The target is a thioesterase from a Bacteroidota bacterium.

Target sequence: MRDAKRTSETQGHAGSRKDGNRREHEKGDIIVKEMLEADAFSRWLGIQVKEIGKGAAKLSCVIRKEMTNGFDVVHGGVLFSLADSALAFAAASTGRKALTLESSISFLKPVYAGAKLTIVTESVREGKRVGHYLVRIFLQNGDLAALFKGSVLYTSEPVLPPS

Starting nanobody, numbered sequentially along the chain: QVQLQESGGGLVQAGGSLRLTCALSERVSKDYTLGWFRQPPGKEREFVASLVLLVDLTHYTDSVKGRFTISRDNAENTLYLQMNSLKTEDTAVYYCAARLYPGGTDPELYDYWGQGTQVTVSS

Computed backbone of the complex, before any changes:
Amino acid sequence: MRDAKRTSETQGHAGSRKDGNRREHEKGDIIVKEMLEADAFSRWLGIQVKEIGKGAAKLSCVIRKEMTNGFDVVHGGVLFSLADSALAFAAASTGRKALTLESSISFLKPVYAGAKLTIVTESVREGKRVGHYLVRIFLQNGDLAALFKGSVLYTSEPVLPPS
Amino acid sequence: QVQLQESGGGLVQAGGSLRLTCALSERVSKDYTLGWFRQPPGKEREFVASLVLLVDLTHYTDSVKGRFTISRDNAENTLYLQMNSLKTEDTAVYYCAARLYPGGTDPELYDYWGQGTQVTVSS
Repeated sequence: MRDAKRTSETQGHAGSRKDGNRREHEKGDIIVKEMLEADAFSRWLGIQVKEIGKGAAKLSCVIRKEMTNGFDVVHGGVLFSLADSALAFAAASTGRKALTLESSISFLKPVYAGAKLTIVTESVREGKRVGHYLVRIFLQNGDLAALFKGSVLYTSEPVLPPS
Repeated sequence: QVQLQESGGGLVQAGGSLRLTCALSERVSKDYTLGWFRQPPGKEREFVASLVLLVDLTHYTDSVKGRFTISRDNAENTLYLQMNSLKTEDTAVYYCAARLYPGGTDPELYDYWGQGTQVTVSS
């Protein structure tokens, strides 16, 4: 279900829990910023990071003409790549380096050049070795354009080296 | 089940403003889309505006873009429709509605409805 923004927006608690969430949120922001700086493909997609939480990412992207087929409909691989980047950012925001194990996508509505997309993640199950995530892609009018499910394998390496 | 109740309708002169309020009986999950619909005299119910809660995306029918604003107060379980620059063709019974799915402009997609509030715009 379409819950990724809910997980990033509403999870605060008073006192020490809010402080802990803030520090984890800030660490996730640093991790994702550095990942995006090193990821020319995600930058080529035009990804804008809107919000990062622990195991959560909200991104935006504007579909360019060069991303469409001869019918002005976005290539499905572009939507898959947007969701894949969102998955990677959400998984990395937990502090652990992760590799994609398996992913699938359903295309629910056509997307055209000029479309402003919102991409949100939801951690469905976070295990010691494997994380499972949903990624939803919305059109500006609120319609769900794509639904993506992916799993990642966590490695023992941290995303940010100690230095 | 969530119950919806509109208020804030009334008689207003063209060019004026009204703010409609929709009280929800309980907080709904972010999985909902909240919407405003209207039924002009002698016409079928038509889409006005929607808010997809999960992502705070709004959508408006063309005839109200730039004049109407949908918004929400989550703490008060309240949906609003701010209507500015009102025209006589905005005269209708206005309804708030809710559905458990993102988006949608067809009234048949919405499961929960208020009783409606009359807005009359005089010239």

All structures here are models, and the effects on binding are computed estimates that no experiment has tested.

The first trial changes two residues in the binder's CDR2, valine 52 to asparagine and leucine 54 to phenylalanine. Val52 rests against the target's loop residue Gly142, and Leu54 against its strand residue Phe138. The pair strengthens predicted binding and becomes the parent. Asn52 keeps its contact and adds a hydrogen bond to the Gly142 backbone, while Phe54 spreads across the target's Val120, Arg136 and Phe138. Either gain could outweigh the contacts that the binder's Val55 loses with Thr118 and Val120.

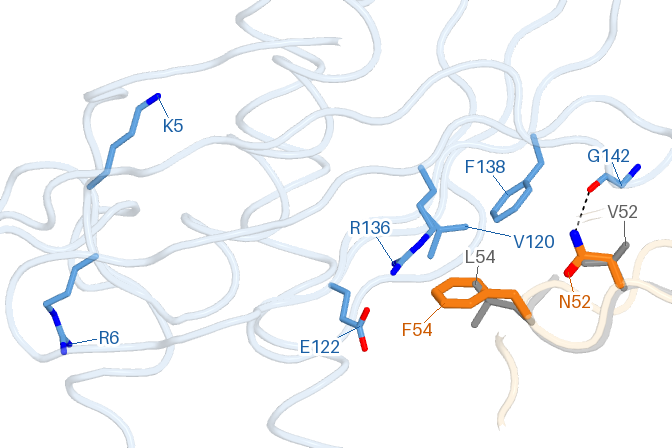
Valine 52 to asparagine and leucine 54 to phenylalanine, with old side chains in gray, new ones in orange and target residues, including Val120, Arg136, Phe138 and Gly142, in blue. Each close-up shows one of several predicted models, with close polar atoms joined by dashes; the text counts only contacts that most of the models share.

Trial 2 mutates lysine 30 to arginine in CDR1, where the lysine has no stable contact, and asparagine 52 to tryptophan, replacing the residue bonded to the target's Gly142. Modeling suggests far poorer binding, and the parent stays. The variant cannot be placed reliably on the target. A bulky indole may fit badly where the small amide sat, though the arginine's part is unknown.

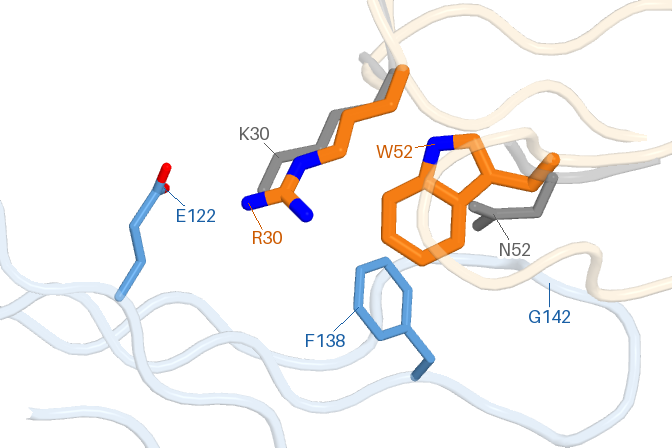
Asparagine 52 to tryptophan and lysine 30 to arginine, laid onto the parent's pose near the target's Glu122, Phe138 and Gly142.

Trial 3 stays within CDR2, with serine 50 to tyrosine and phenylalanine 54 to methionine. Ser50 grazes the target's Asn141, and Phe54 covers Val120, Arg136 and Phe138. These mutations are a predicted setback for binding and are dropped. The nanobody adopts a different pose, in which Tyr50 lies against the target's Glu122 and hydrogen-bonds to it, and Met54 keeps Val120 and Phe138. The new bond apparently fails to make up for the rearrangement.

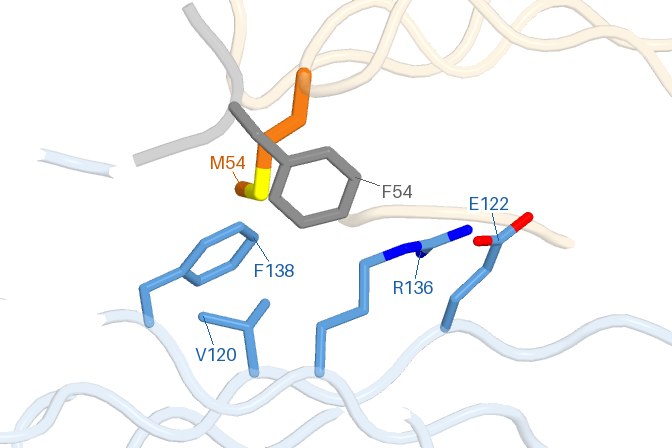
Phenylalanine 54 to methionine, with the target's Val120, Glu122, Arg136 and Phe138.

Trial 4 combines lysine 30 to asparagine with serine 50 to asparagine. The lysine has no regular partner, and the serine only brushes the target's Asn141. Relative to the parent, the variant sharply reduces predicted binding and is discarded. No dependable pose emerges, and the sparse contacts of the original residues do not explain why.

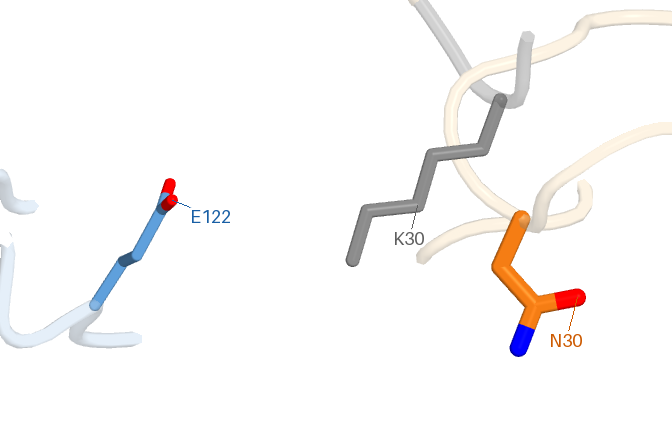
Lysine 30 to asparagine, with the target's Glu122.

Trial 5 shrinks two CDR2 neighbors, phenylalanine 54 to valine and valine 55 to alanine. Both touch the target's Phe138, and Phe54 also reaches Val120 and Arg136. The mutations are predicted to make the nanobody bind better, and this design becomes the parent. Val54 holds on to Val120 and Phe138, while Ala55 keeps Phe138 and forms a backbone hydrogen bond to the target's Lys58. The binder's Asn52 now meets Phe138 too, and its Asp31 gains a salt bridge with Arg136. Smaller side chains may let the loop settle closer to the strands.

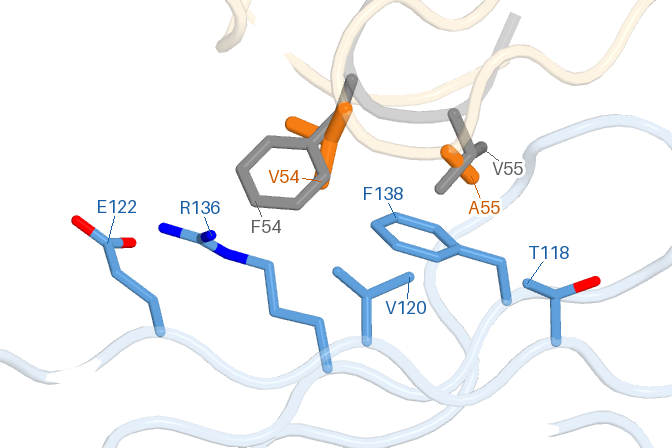
Phenylalanine 54 to valine and valine 55 to alanine, with the target's Thr118, Val120, Arg136 and Phe138.

Trial 6 moves to CDR3, with leucine 100 to aspartate and proline 102 to tyrosine. Leu100 has no lasting contact, while Pro102 sits against the target's Phe138 and Leu144. What comes out is a large improvement in predicted binding, and both mutations are carried forward. Tyr102 keeps the proline's partners, lies along the target's Arg136 and hydrogen-bonds to it, although a backbone bond between the binder's Gly103 and the target's Gly142 disappears. A ring with a polar tip suits a hydrophobic patch bordered by arginine. Asp100 finds no steady partner, but an indirect contribution remains possible.

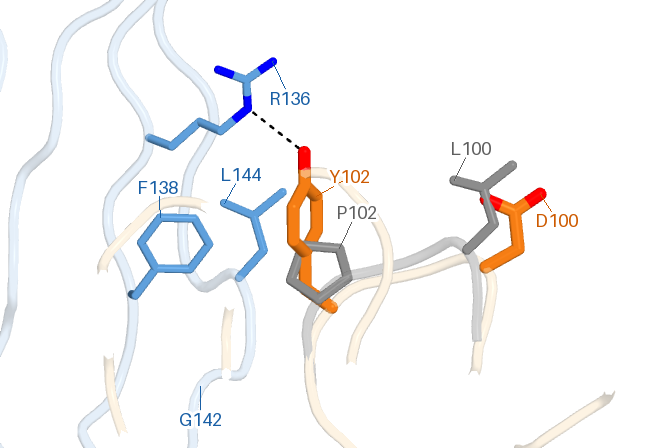
Leucine 100 to aspartate and proline 102 to tyrosine, with the target's Arg136, Phe138, Gly142 and Leu144.

Trial 7 makes serine 50 to alanine and valine 54 to leucine. Ser50 is at the fringe of the target's Asn141, and Val54 contacts Val120 and Phe138. The pair leaves predicted binding about the same, so the parent is retained. Ala50 has no consistent contact, and the longer Leu54 adds Arg136. The binder's Leu57 picks up the target's Gln140, while Asn52 loses Phe138. These small gains and losses may cancel.

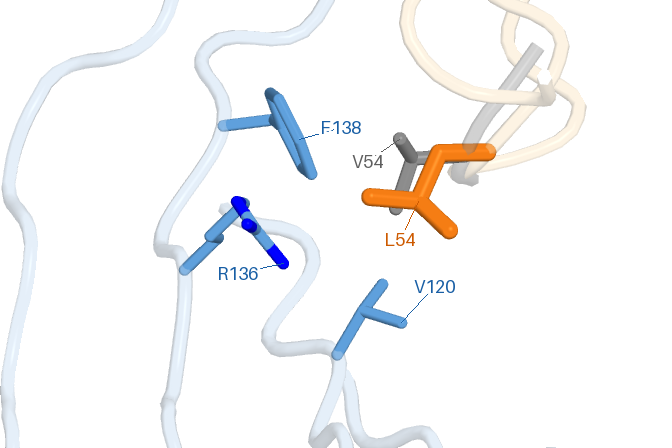
Valine 54 to leucine, with the target's Val120, Arg136 and Phe138.

Trial 8 pairs valine 54 to leucine with tyrosine 102 to proline. Val54 touches the target's Val120 and Phe138, and Tyr102 spans Arg136, Phe138 and Leu144. The calculation suggests poorer binding, and neither mutation is kept. Leu54 again reaches Arg136 and the binder's Gly103 regains its backbone bond to Gly142, but Pro102 touches only Phe138 and Leu144. Since Leu54 was tolerated in trial 7, losing the tyrosine's hold on Arg136 is the likelier cause.

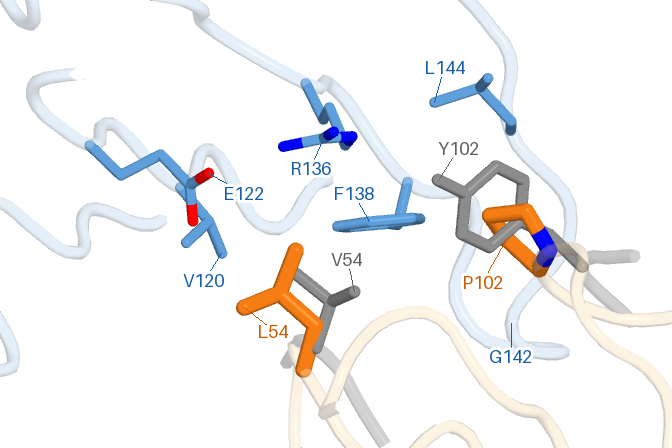
Valine 54 to leucine and tyrosine 102 to proline, with the target's Val120, Arg136, Phe138 and Leu144.

Trial 9 introduces aspartate 31 to tryptophan in CDR1 and tyrosine 101 to alanine in CDR3. In the current parent, Asp31 only skims the target's Arg136, and Tyr101 lightly touches Leu108 and Leu144. The combination is a major setback for predicted binding and is set aside. Neither new residue stays in contact with the target. Such faint contacts hardly account for the drop; the acid may help by its charge near Arg136, or the ring by supporting CDR3.

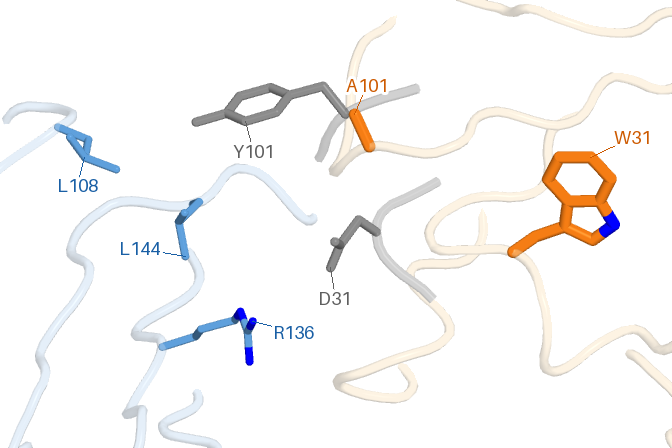
Aspartate 31 to tryptophan and tyrosine 101 to alanine, with the target's Leu108, Arg136 and Leu144.

Trial 10 changes glycine 103 to leucine and glycine 104 to proline in CDR3. Gly103 brushes the target's loop from Asn141 to Asp143, and the Gly104 backbone hydrogen-bonds to Asp143. The variant greatly reduces predicted binding, and the parent stands. Modeling yields no trustworthy placement. Glycine allows backbone shapes that other residues resist, and proline has no amide hydrogen to donate, so either mutation could spoil the fit against this loop.

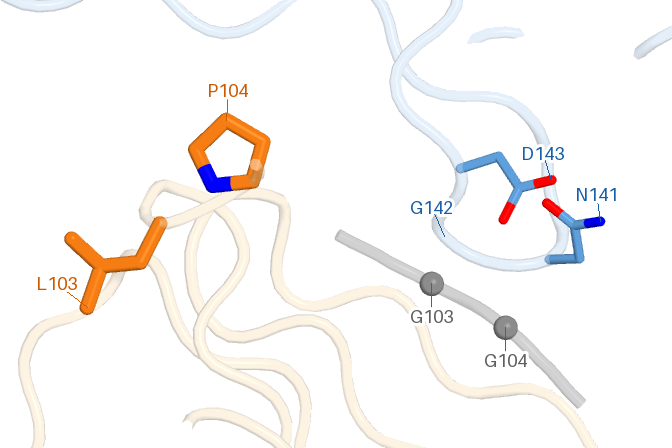
Glycine 103 to leucine and glycine 104 to proline, laid onto the parent's pose beside the target's Asn141, Gly142 and Asp143.

Trial 11 swaps two rings, tyrosine 101 to phenylalanine and tyrosine 102 to histidine. Tyr101 grazes the target's Leu108 and Leu144, while Tyr102 bonds to Arg136 and covers Phe138 and Leu144. Together they are expected to make the nanobody bind worse, and they are not adopted. Phe101 retains just a light touch on Leu144. His102 keeps the hydrophobic partners but loses Arg136, probably because it is too short to reach.

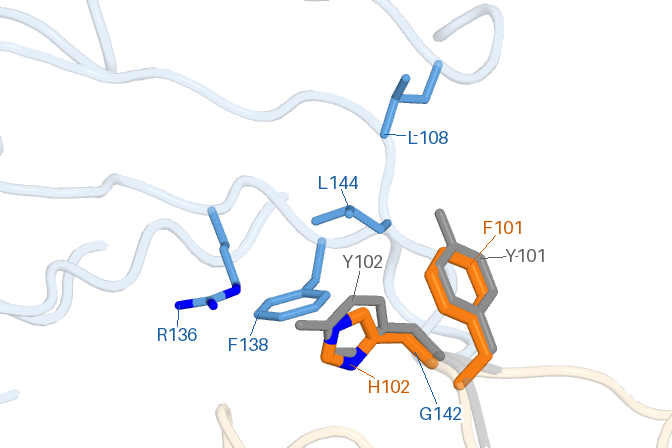
Tyrosine 101 to phenylalanine and tyrosine 102 to histidine, with the target's Leu108, Arg136, Phe138 and Leu144.

Trial 12 takes histidine 59 to asparagine in CDR2 and tyrosine 102 to isoleucine. His59 leans on the target's Asn141, and Tyr102 engages Arg136, Phe138 and Leu144. The result is a steep decline in predicted binding, leaving the parent in place. Asn59 still meets Asn141, but Ile102 gives up Arg136. Although the binder's Leu57 gains Gly142, the backbone bonds from Ala55 to the target's Lys58 and from Gly104 to Asp143 both vanish, suggesting that both binder loops sit less well.

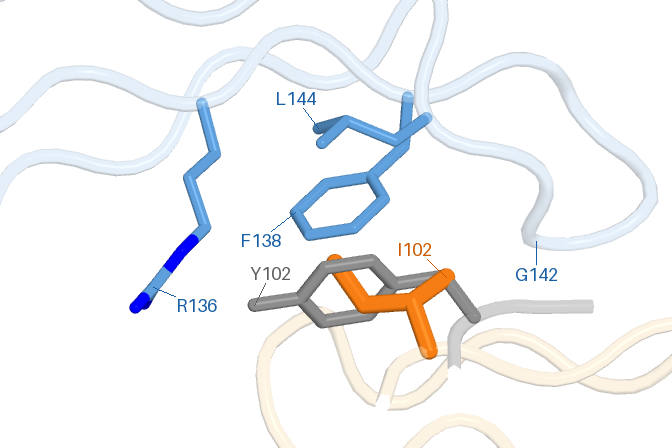
Tyrosine 102 to isoleucine, with the target's Arg136, Phe138, Gly142 and Leu144.

Trial 13 mutates asparagine 52 to methionine and threonine 58 to tryptophan in the binder's CDR2. Asn52 touches the target's Phe138 and bonds to the Gly142 backbone, while Thr58 just reaches Gln140. The pair greatly weakens predicted binding and is dropped. Met52 keeps both neighbors without the hydrogen bond, and Trp58 still only grazes Gln140. The pose shifts, giving the binder's Asp56 a salt bridge to the target's Lys58 and bringing Leu57 against Gln140. In exchange, Val54 leaves Val120, Tyr102 leaves Leu144 and Ala55 loses its backbone bond, which probably costs more than the new contacts return.

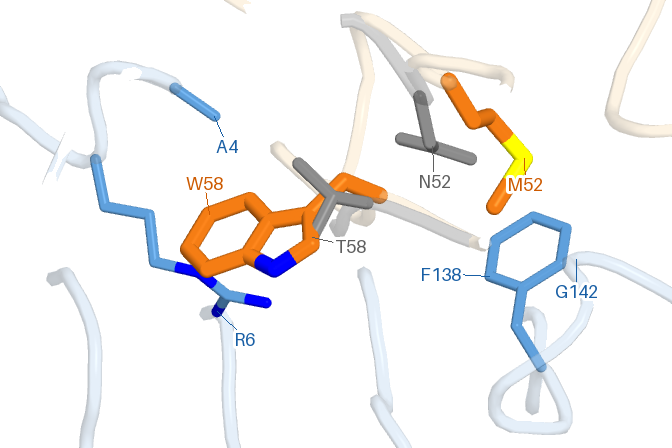
Asparagine 52 to methionine and threonine 58 to tryptophan, with the parent laid onto the new pose near the target's Ala4, Arg6, Phe138 and Gly142.

Trial 14 makes tyrosine 102 to leucine and glycine 103 to glutamate. The tyrosine bridges the target's Arg136, Phe138 and Leu144, and the glycine skirts Asn141 through Asp143. The model points to much poorer binding, so the parent remains. In a shifted pose, Leu102 keeps only Phe138, and Glu103 lightly touches the target's Asp143. Losing the Arg136 bond and bringing like charges together could both contribute.

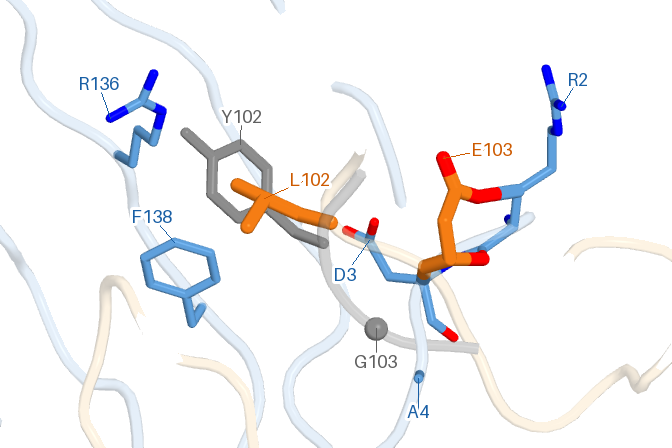
Tyrosine 102 to leucine and glycine 103 to glutamate, with the parent laid onto the new pose near the target's Arg2, Asp3, Ala4, Arg136 and Phe138.

Trial 15 combines aspartate 31 to glutamate with tyrosine 101 to valine. Asp31 has marginal contact with the target's Arg136, as Tyr101 does with Leu108 and Leu144. This is a large predicted setback for binding and is not carried forward. Glu31 keeps the charge and the faint contact, while Val101 falls out of steady contact. Taken with trial 9, this hints that the ring at 101 matters more than its contacts suggest, though position 31 changes both times.

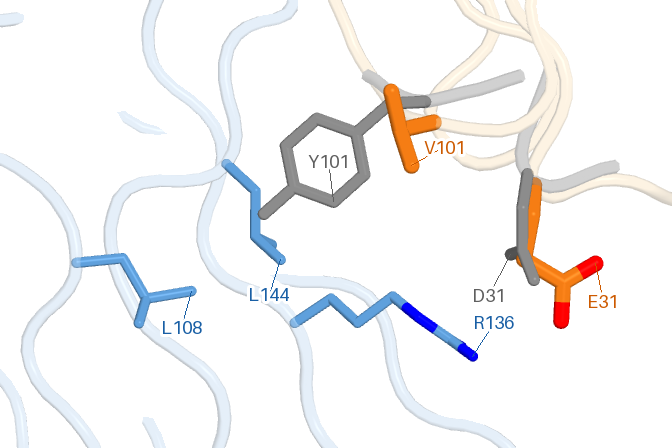
Aspartate 31 to glutamate and tyrosine 101 to valine, with the target's Leu108, Arg136 and Leu144.

Trial 16 makes asparagine 52 to leucine and valine 54 to leucine. Asn52 bonds to the target's Gly142 and touches Phe138, and Val54 contacts Val120 and Phe138. Compared with the parent, the variant reduces predicted binding and is not kept. Leu52 fills a similar space without the hydrogen bond, and Leu54 trades Val120 for Arg136. The binder's Leu57 gains Gln140, and Gly103 recovers its backbone bond to Gly142. Given trial 7, the missing amide at 52 is the more likely cause.

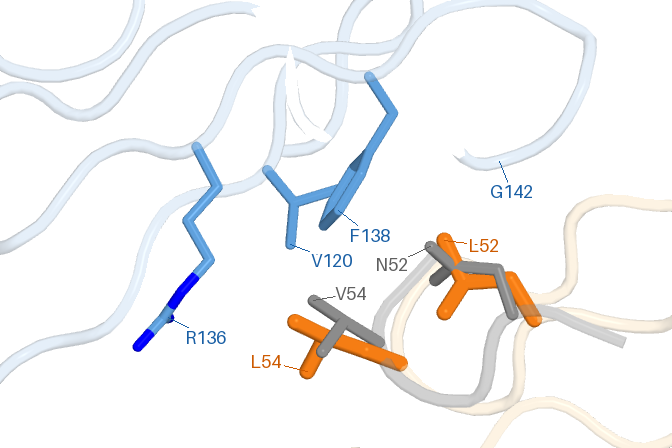
Asparagine 52 to leucine and valine 54 to leucine, with the target's Val120, Arg136, Phe138 and Gly142.

The best design overall comes from trial 6. It differs from the start by valine 52 to asparagine, leucine 54 to valine, valine 55 to alanine, leucine 100 to aspartate and proline 102 to tyrosine. It is predicted to bind far better than the starting nanobody, with a confidently modeled interface.

Final sequence: QVQLQESGGGLVQAGGSLRLTCALSERVSKDYTLGWFRQPPGKEREFVASLNLVADLTHYTDSVKGRFTISRDNAENTLYLQMNSLKTEDTAVYYCAARDYYGGTDPELYDYWGQGTQVTVSS

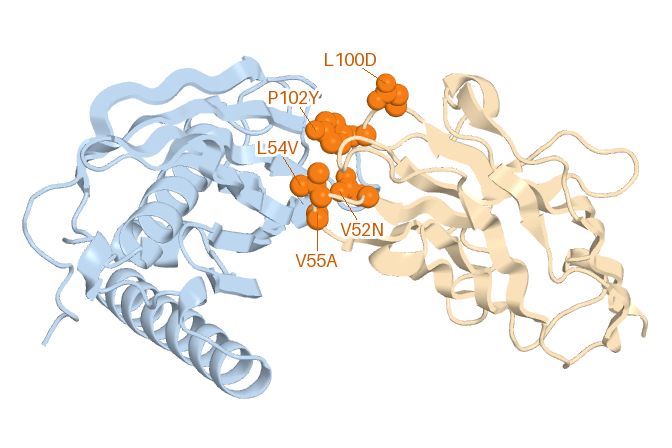
The whole final complex, with the target in pale blue, the binder in pale orange and the side chains that differ from the start as orange spheres.

On this target, the predictions favor a binder that covers the hydrophobic patch of Val120, Phe138 and Leu144 and makes hydrogen bonds around its rim. In CDR3, they favor tyrosine at 102, which covers Phe138 and Leu144 while bonding to the target's Arg136. In CDR2, they favor asparagine at 52 to bond to the Gly142 backbone, a modest aliphatic residue at 54 over Val120 and Phe138, and alanine at 55, whose backbone bonds to the target's Lys58. The binder's His59 rests against Asn141, and its Gly104 backbone bonds to Asp143.

The predictions disfavor hydrophobic replacements at binder position 52, residues at 102 that lose Arg136, and giving up the glycines at 103 and 104 or the ring at 101. A new polar contact that comes with a displaced pose is also no sign of better predicted binding. Because every trial changes two residues, each of these single-position preferences is an inference.